The surface this antibody Fv covers on a YokE-like PH domain-containing protein from a Lachnospiraceae bacterium spans an N-terminal helix, several strands and loops bearing exposed phenylalanines. All structures here are computed, and every verdict on binding comes from prediction, not measurement.

Target sequence: MEKFVDTLFAGGYCDRRGGAVCATIVSLPNWESKLGIVLLCVKNEYLNFYEIDFKSNIGKKVAGVEIAKAENFVFKANFFVQLLSFDYEGKHYEFTNFGNHKALKQVFAEERDKQ

Starting design: VH: QVQLVQSGAEVKKPGSSVKVSCKASGGTFTNHVTGWVRQAPGQGLEWVGSVDTDEDKTNYARKFQGRVTITADKSSNIAYMELTSLRFEDTAVYYCARPLDLSYDPLFYYERYAFAVWGQGTTVTVSS VL: QSALTQPPSASGSPGQSVTISCTGTYNDVRYINFVSWYQQHAGKVPKLMIFEVRKRPSGVPDRFSGSKSGNTASLTVSGLQAEDEADYYCSSVLFEEDELVFGGGTKLTVL

Predicted starting complex, target first:
Amino acid sequence: MEKFVDTLFAGGYCDRRGGAVCATIVSLPNWESKLGIVLLCVKNEYLNFYEIDFKSNIGKKVAGVEIAKAENFVFKANFFVQLLSFDYEGKHYEFTNFGNHKALKQVFAEERDKQ
Amino acid sequence: QVQLVQSGAEVKKPGSSVKVSCKASGGTFTNHVTGWVRQAPGQGLEWVGSVDTDEDKTNYARKFQGRVTITADKSSNIAYMELTSLRFEDTAVYYCARPLDLSYDPLFYYERYAFAVWGQGTTVTVSS
Amino acid sequence: QSALTQPPSASGSPGQSVTISCTGTYNDVRYINFVSWYQQHAGKVPKLMIFEVRKRPSGVPDRFSGSKSGNTASLTVSGLQAEDEADYYCSSVLFEEDELVFGGGTKLTVL
Repeated sequence: MEKFVDTLFAGGYCDRRGGAVCATIVSLPNWESKLGIVLLCVKNEYLNFYEIDFKSNIGKKVAGVEIAKAENFVFKANFFVQLLSFDYEGKHYEFTNFGNHKALKQVFAEERDKQ
Repeated sequence: QVQLVQSGAEVKKPGSSVKVSCKASGGTFTNHVTGWVRQAPGQGLEWVGSVDTDEDKTNYARKFQGRVTITADKSSNIAYMELTSLRFEDTAVYYCARPLDLSYDPLFYYERYAFAVWGQGTTVTVSS
Repeated sequence: QSALTQPPSASGSPGQSVTISCTGTYNDVRYINFVSWYQQHAGKVPKLMIFEVRKRPSGVPDRFSGSKSGNTASLTVSGLQAEDEADYYCSSVLFEEDELVFGGGTKLTVL
């Protein structure tokens, strides 16, 4: 069975297999999601955000963040609590309830630890 | 349709241990979390702990830390909750439960706390 | 004392609306976004009615709705029916403790 993560990697959305998750939006500047979820992909040291629905249909890119320029980076991945937040170009980004892709969680943990 | 079937009622003496089983059957299982919730007679719901067999993680309420062990066998789809050093106040119905399956794609968040499927409950009575 | 406070009882007449509150005593308001509501009839297992504040699982009628304001989540039952008589529990996650908690429950009586 081909996993959707393999499709994302083959489609060029991320640098590595498992470099993408879906997340619940708490705050995403300049875009109003109908479903309250977004696809997060790591590529070329950017965190890119795409429209997505619960059937895994991917829409347009709605934001891009250069990871190294993100400030006040917070990442938690406990049993229940999963939180990613940061400030970028003076605006607050915050997400919860993201998928369980270990590779992407490692990227978030590394960025948290640098700050 | 996913169903959870629990082991039968238990009568235990104070100081002993109990191990309750929870077998999941029917349907396709994409959520790997099993939670345990108890309800003492005439009382409310109380979370005991949960296990995530995909990430091999267990989480226990502080109240039960040191007395509870929650395990699961992926190959048989059976989860277990063992409670030791039983006290009179441990008399309760013990439920296993599984969260919603919001997606069958691992990219999506698996609900770990909104319990949609419940076992029938196992009555544990602690009396001397 | 539970981190989530519910009134111990609520009542209404058939056809009316009743709202049950679930108020956090914990200052981290982020837990409010993870509130679920359960219905439990006497002698029965709990049933999930609402998750993520306002979302309804398949098969739950739309007369059950959820909302939030500040540190309080609410379950509203509109068009009250005799079968709605039950205990209702809210639940959420304590962020610092990484624990799941339930409110003390609200007994809803249909008059």

Numbering runs sequentially along each chain. Binder residues are marked VH or VL, and unmarked residues belong to the target. Each mutant is built on and compared with the current lead, initially the starting design.

Problem: In CDR-H3, VH F108 lies against C22, I37 and I52 to F54, VH Y109 against N97 and F98, and VH R112 against F79 and F80. VL E52 grazes N97. Does VH F108M/Y109S/R112Q with VL E52N make the association less stable?

Solution: No, predicted stability is about the same, and the lead stays. Only the serine keeps a steady contact, with G99. The pose shifts, however, and new salt bridges from VH D54 and VH E55 to K102 may compensate.

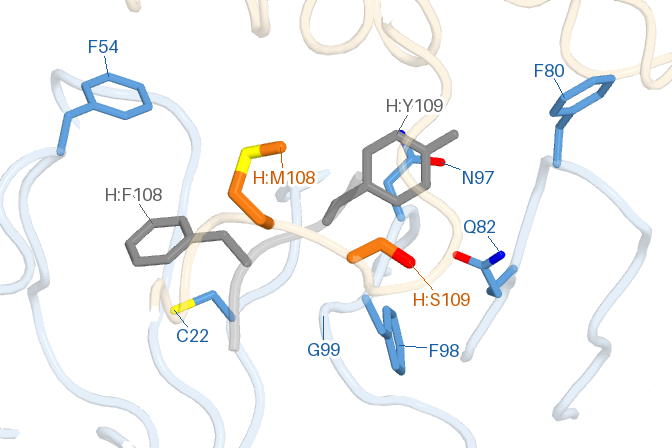
VH F108M/Y109S near C22, F54 and G99, with old side chains gray, new ones orange and target residues blue. Only one of the repeated predictions is pictured each time, with dashes for its possible hydrogen bonds; the text goes by what most predictions agree on, which may be fewer bonds.

Problem: VH L107 touches F4, V5 and H101 and shares a backbone hydrogen bond with C22. VH Y109 meets N97 and F98, VL F34 meets T96, and VH E111 has no steady partner. How does VH L107I/Y109L/E111S with VL F34Y change affinity?

Solution: Predicted affinity is about unchanged, so nothing is kept. The isoleucine retains F4 and the C22 bond, the leucine reaches C22, A23 and N97, and the tyrosine stays on T96. Similar hydrophobic contacts seem to replace the old ones.

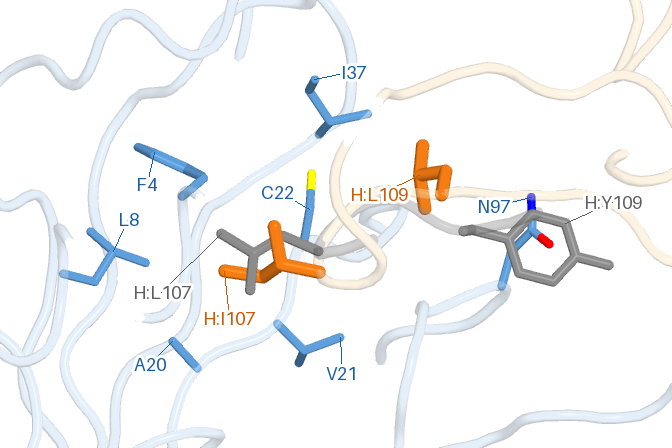
VH L107I/Y109L beside F4, C22 and N97.

Problem: VL F34 rests on T96, while in CDR-L3, VL F95 rests on V81 and VL E96 forms a salt bridge with K76. Would VL F34H/F95W/E96Y be expected to raise or lower binding?

Solution: Most likely neither, and the lead stands. The larger tryptophan spans V81 and L83, perhaps offsetting the lost salt bridge and the histidine's faint contact with T96.

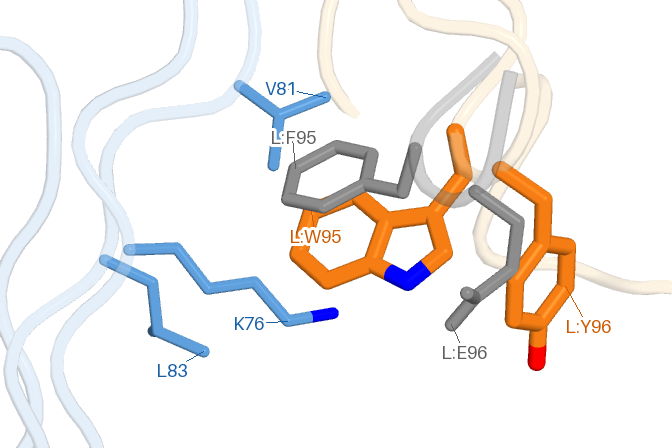
VL F95W/E96Y with K76, V81 and L83.

Problem: VH T58 brushes F79, VH Y110 brushes N100, and VL E96 pairs with K76. Does VH T58A/Y110D with VL E96S affect binding?

Solution: It doesn't appear to in the prediction, so the mutant is set aside. The aspartate meets G99. The K76 salt bridge disappears while another forms between VL R30 and E94, possibly an even trade.

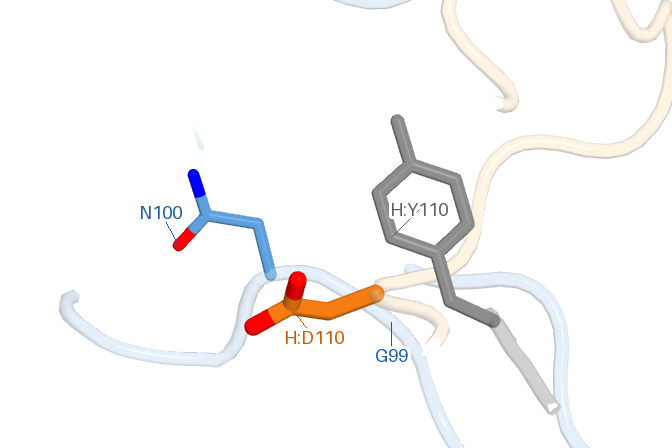
VH Y110D beside G99 and N100.

Problem: VH P106 skims G99 to H101, VH F108 covers the patch around C22 and I37, VH Y109 touches N97 and F98, and VL F34 touches T96. Does VH P106L/F108V/Y109L with VL F34L destabilize the complex?

Solution: No, modelled stability is similar, and the lead remains. VH L106 reaches F54 to S56, VH L109 meets C22, and VL L34 meets V81 and N97. These gains may balance the small valine's withdrawal from the patch and the lost C22 backbone bond.

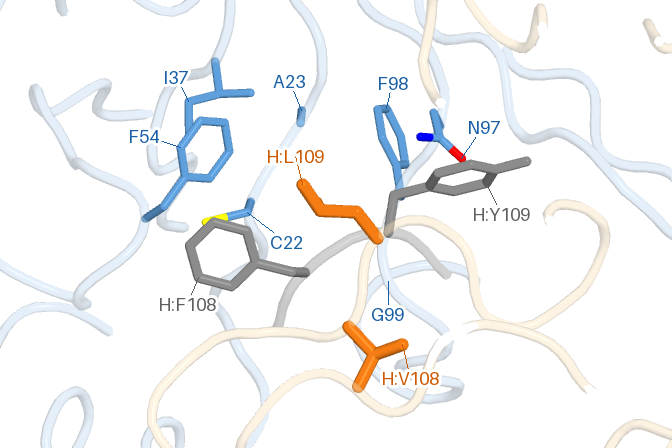
VH F108V/Y109L among C22, I37, F54 and N97.

Problem: VH L107 contacts F4, V5, C22 and H101, and VH Y109 contacts N97 and F98. VH R112 lies along F79 and F80, hydrogen bonding to the F79 backbone. How does VH L107I/Y109L/R112M change affinity?

Solution: Computed affinity stays about level, and the mutations are dropped. The isoleucine moves to C22 and I52, and the leucine holds F98. Methionine loses the hydrogen bond but still covers F79 and F80, suggesting it can stand in for arginine's nonpolar stem.

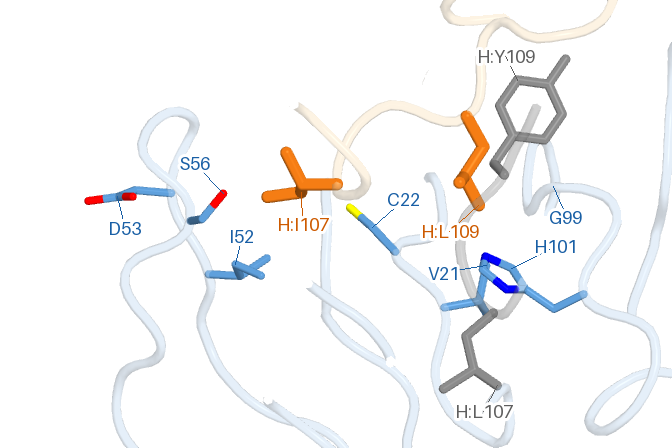
VH L107I/Y109L near C22 and I52, with the old binder laid onto the new pose.

Problem: In CDR-H2, VH E55 hydrogen bonds to N100 and pairs with K105. VH T58 and VH S103 only graze F79 and F54, respectively. Should VH E55D/T58V/S103M raise or lower binding?

Solution: Neither is predicted, so the lead holds. The shorter aspartate loses both partners, while valine and methionine make only glancing contacts. Those polar links may contribute little, though a new contact between VH L107 and V21 could mask a cost.

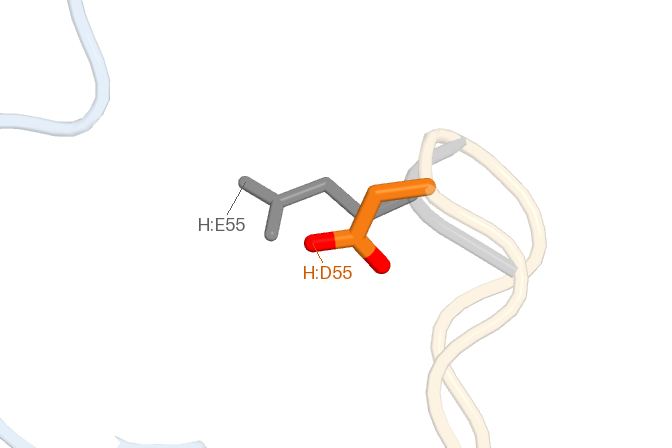
VH E55D, with the old binder laid onto the new pose and no target residue close enough to draw.

Problem: VH D105 touches F4 and hydrogen bonds to S56, VH P106 skims G99 to H101, and VH L107 contacts F4, V5, C22 and H101. VL N33 has no steady partner. Does VH D105E/P106E/L107I with VL N33H affect binding?

Solution: It seems to: predicted binding improves, and this becomes the current lead. VH E105 keeps F4 but not S56, VH E106 meets V5 and forms a backbone hydrogen bond with N100, and VH I107 touches F4 and V21 while keeping the C22 bond. VL H33 reaches V26. Replacing proline frees a backbone amide and may let the loop settle better, but no mutation is isolated, and VH L107I has already appeared in neutral mutants.

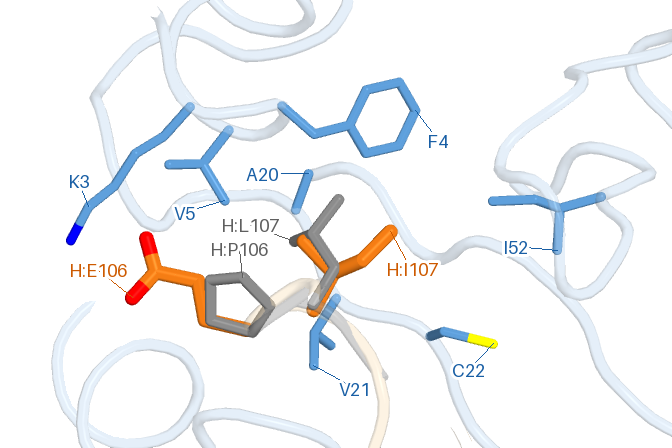
VH P106E/L107I near F4, V5, V21 and C22.

Problem: VH F108 now covers C22, I52 and F54, and VH Y109 meets N97 and F98. VH S103 grazes F54, and VL K55 grazes T24, L35 and I37. Does VH S103Y/F108T/Y109L with VL K55R make the association less stable?

Solution: No, computed stability is much the same, and nothing carries forward. The threonine makes a backbone bond with G99 and the leucine covers C22 and A23, perhaps compensating for lost backbone bonds to N100 and C22. The tyrosine finds no steady partner, and the arginine only brushes I37 and F54.

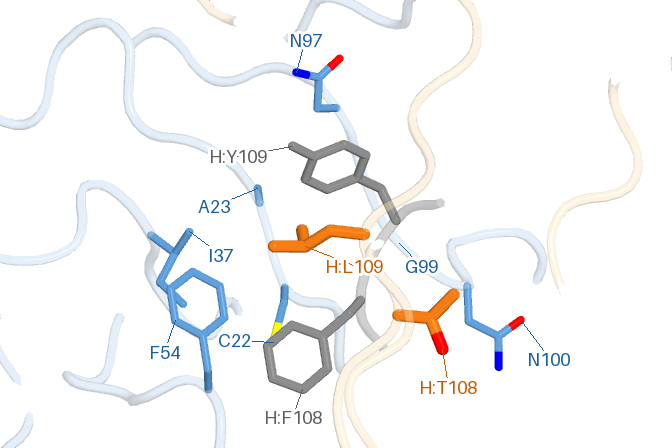
VH F108T/Y109L with C22, A23 and G99.

Problem: In CDR-L1, VL F34 rests on V81 and T96. VL K55 skims T24, L35 and I37, and VH A116 makes no steady contact. How does VH A116D with VL F34Y/K55R change affinity?

Solution: It is predicted to raise it, making this the current lead. The tyrosine keeps the ring's contacts, adds N97 and hydrogen bonds to T96, while the arginine settles against F54. The aspartate stays off the target. A hydroxyl suits threonine, and a flat guanidinium suits an aromatic ring, yet both VL mutations have appeared in neutral mutants, so the gain may depend on the combination.

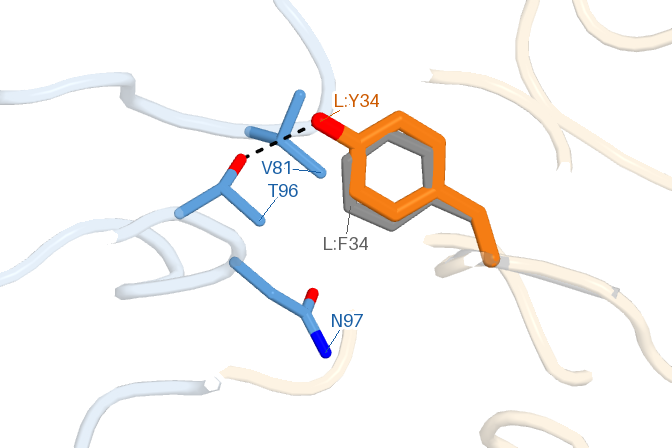
VL F34Y beside V81, T96 and N97, with the old binder laid onto the new pose.

Problem: VH D52 touches F79, VH E106 touches K3 and V5, and VL Y34 engages V81, T96 and N97. Would VH D52H/E106D with VL Y34M be expected to raise or lower binding?

Solution: Lower it, most likely, so the lead is retained. The histidine still meets F79, and the aspartate adds hydrogen bonds to the F4 and V5 backbone, but methionine keeps only N97. Losing the tyrosine's contacts is a plausible cost, although leucine was tolerated there earlier and the other mutations may share responsibility.

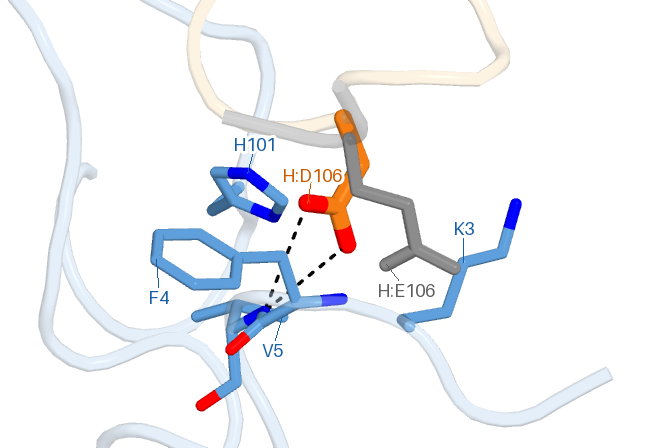
VH E106D with K3, F4, V5 and H101.

Problem: VH K57 lies against F79, VH F108 lies against C22 and I37, and VL E99 grazes F80. Does VH K57M/F108K with VL E99N affect binding?

Solution: It seems to: modelled binding weakens, and the mutant is discarded. Methionine adds N78 and asparagine still grazes F80, but lysine loses I37. Since methionine, valine and threonine were tolerated at VH 108, placing a charge beside a nonpolar patch is a likelier cause than removing the ring.

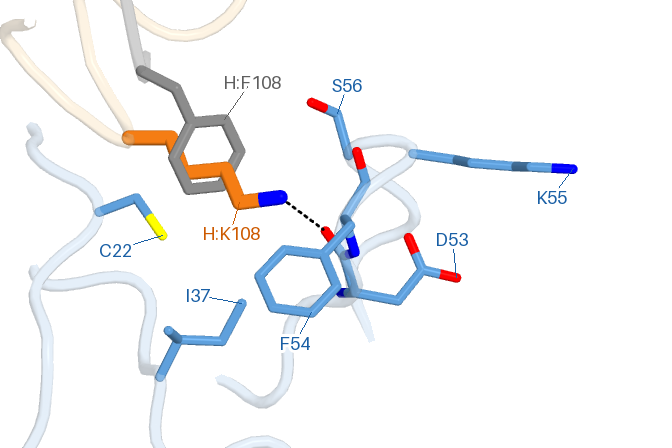
VH F108K near C22, I37 and F54.

Problem: VH N59 touches F79, VL R55 rests on F54, and VL E96 now only brushes K76. Does VH N59F with VL R55G/E96I make the association less stable?

Solution: Yes, it is predicted to be less stable, so the lead stays. The phenylalanine still meets F79, glycine nearly loses F54, and isoleucine has no steady partner. Earlier replacements of VL E96 were tolerated, which points toward the missing arginine or the extra bulk beside F79.

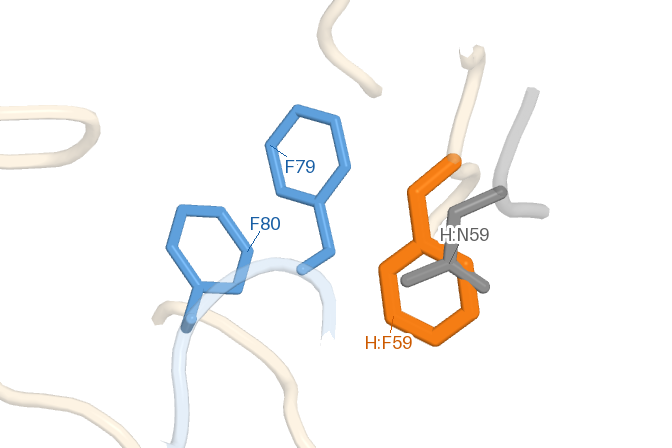
VH N59F beside F79 and F80.

Problem: VH Y104 touches M1. VH Y113 lies against F80 and V81 and hydrogen bonds to N97, while VL L100 also flanks F80. How does VH Y104M/Y113Q with VL L100E change affinity?

Solution: Predicted affinity falls sharply, and the mutant is rejected. Methionine loses M1, and glutamine loses V81 and N97. Both glutamine and glutamate still adjoin F80, so the likely cost includes lining a hydrophobic pocket with polar and charged groups.

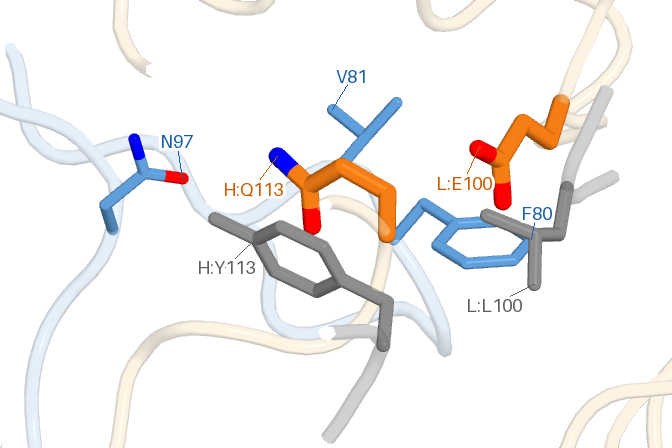
VH Y113Q and VL L100E around F80, V81 and N97.

The best design overall carries VH D105E/P106E/L107I/A116D and VL N33H/F34Y/K55R. It is predicted to bind far better than the start, with moderate confidence in the modelled interface.

Final design: VH: QVQLVQSGAEVKKPGSSVKVSCKASGGTFTNHVTGWVRQAPGQGLEWVGSVDTDEDKTNYARKFQGRVTITADKSSNIAYMELTSLRFEDTAVYYCARPLDLSYEEIFYYERYAFDVWGQGTTVTVSS VL: QSALTQPPSASGSPGQSVTISCTGTYNDVRYIHYVSWYQQHAGKVPKLMIFEVRRRPSGVPDRFSGSKSGNTASLTVSGLQAEDEADYYCSSVLFEEDELVFGGGTKLTVL

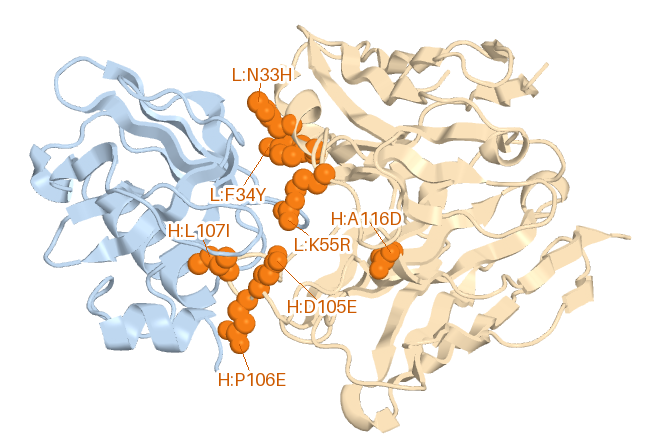
The whole final complex, with the target pale blue, the binder pale orange and side chains that differ from the start as orange spheres.

The predictions favor a binder that encloses F79 and F80. CDR-H2 surrounds F79, while VH W47, VH Y113, VL V93 and VL L100 give F80 aromatic and aliphatic walls, and a long side chain at VH 112 spans both rings. Leucine or isoleucine at VH 107 and an uncharged residue at VH 108 suit the region around F4 and C22. The favored combinations also place glutamates at VH 105 and 106, histidine at VL 33 against V26, tyrosine at VL 34 against T96, and arginine at VL 55 against F54. Salt bridges to K76 and K105 appear dispensable. With the caution that mutations were only tested in groups, the predictions argue against lysine at VH 108, methionine at VL 34, glycine at VL 55 and, most strongly, polar or charged replacements in the hydrophobic walls around F80.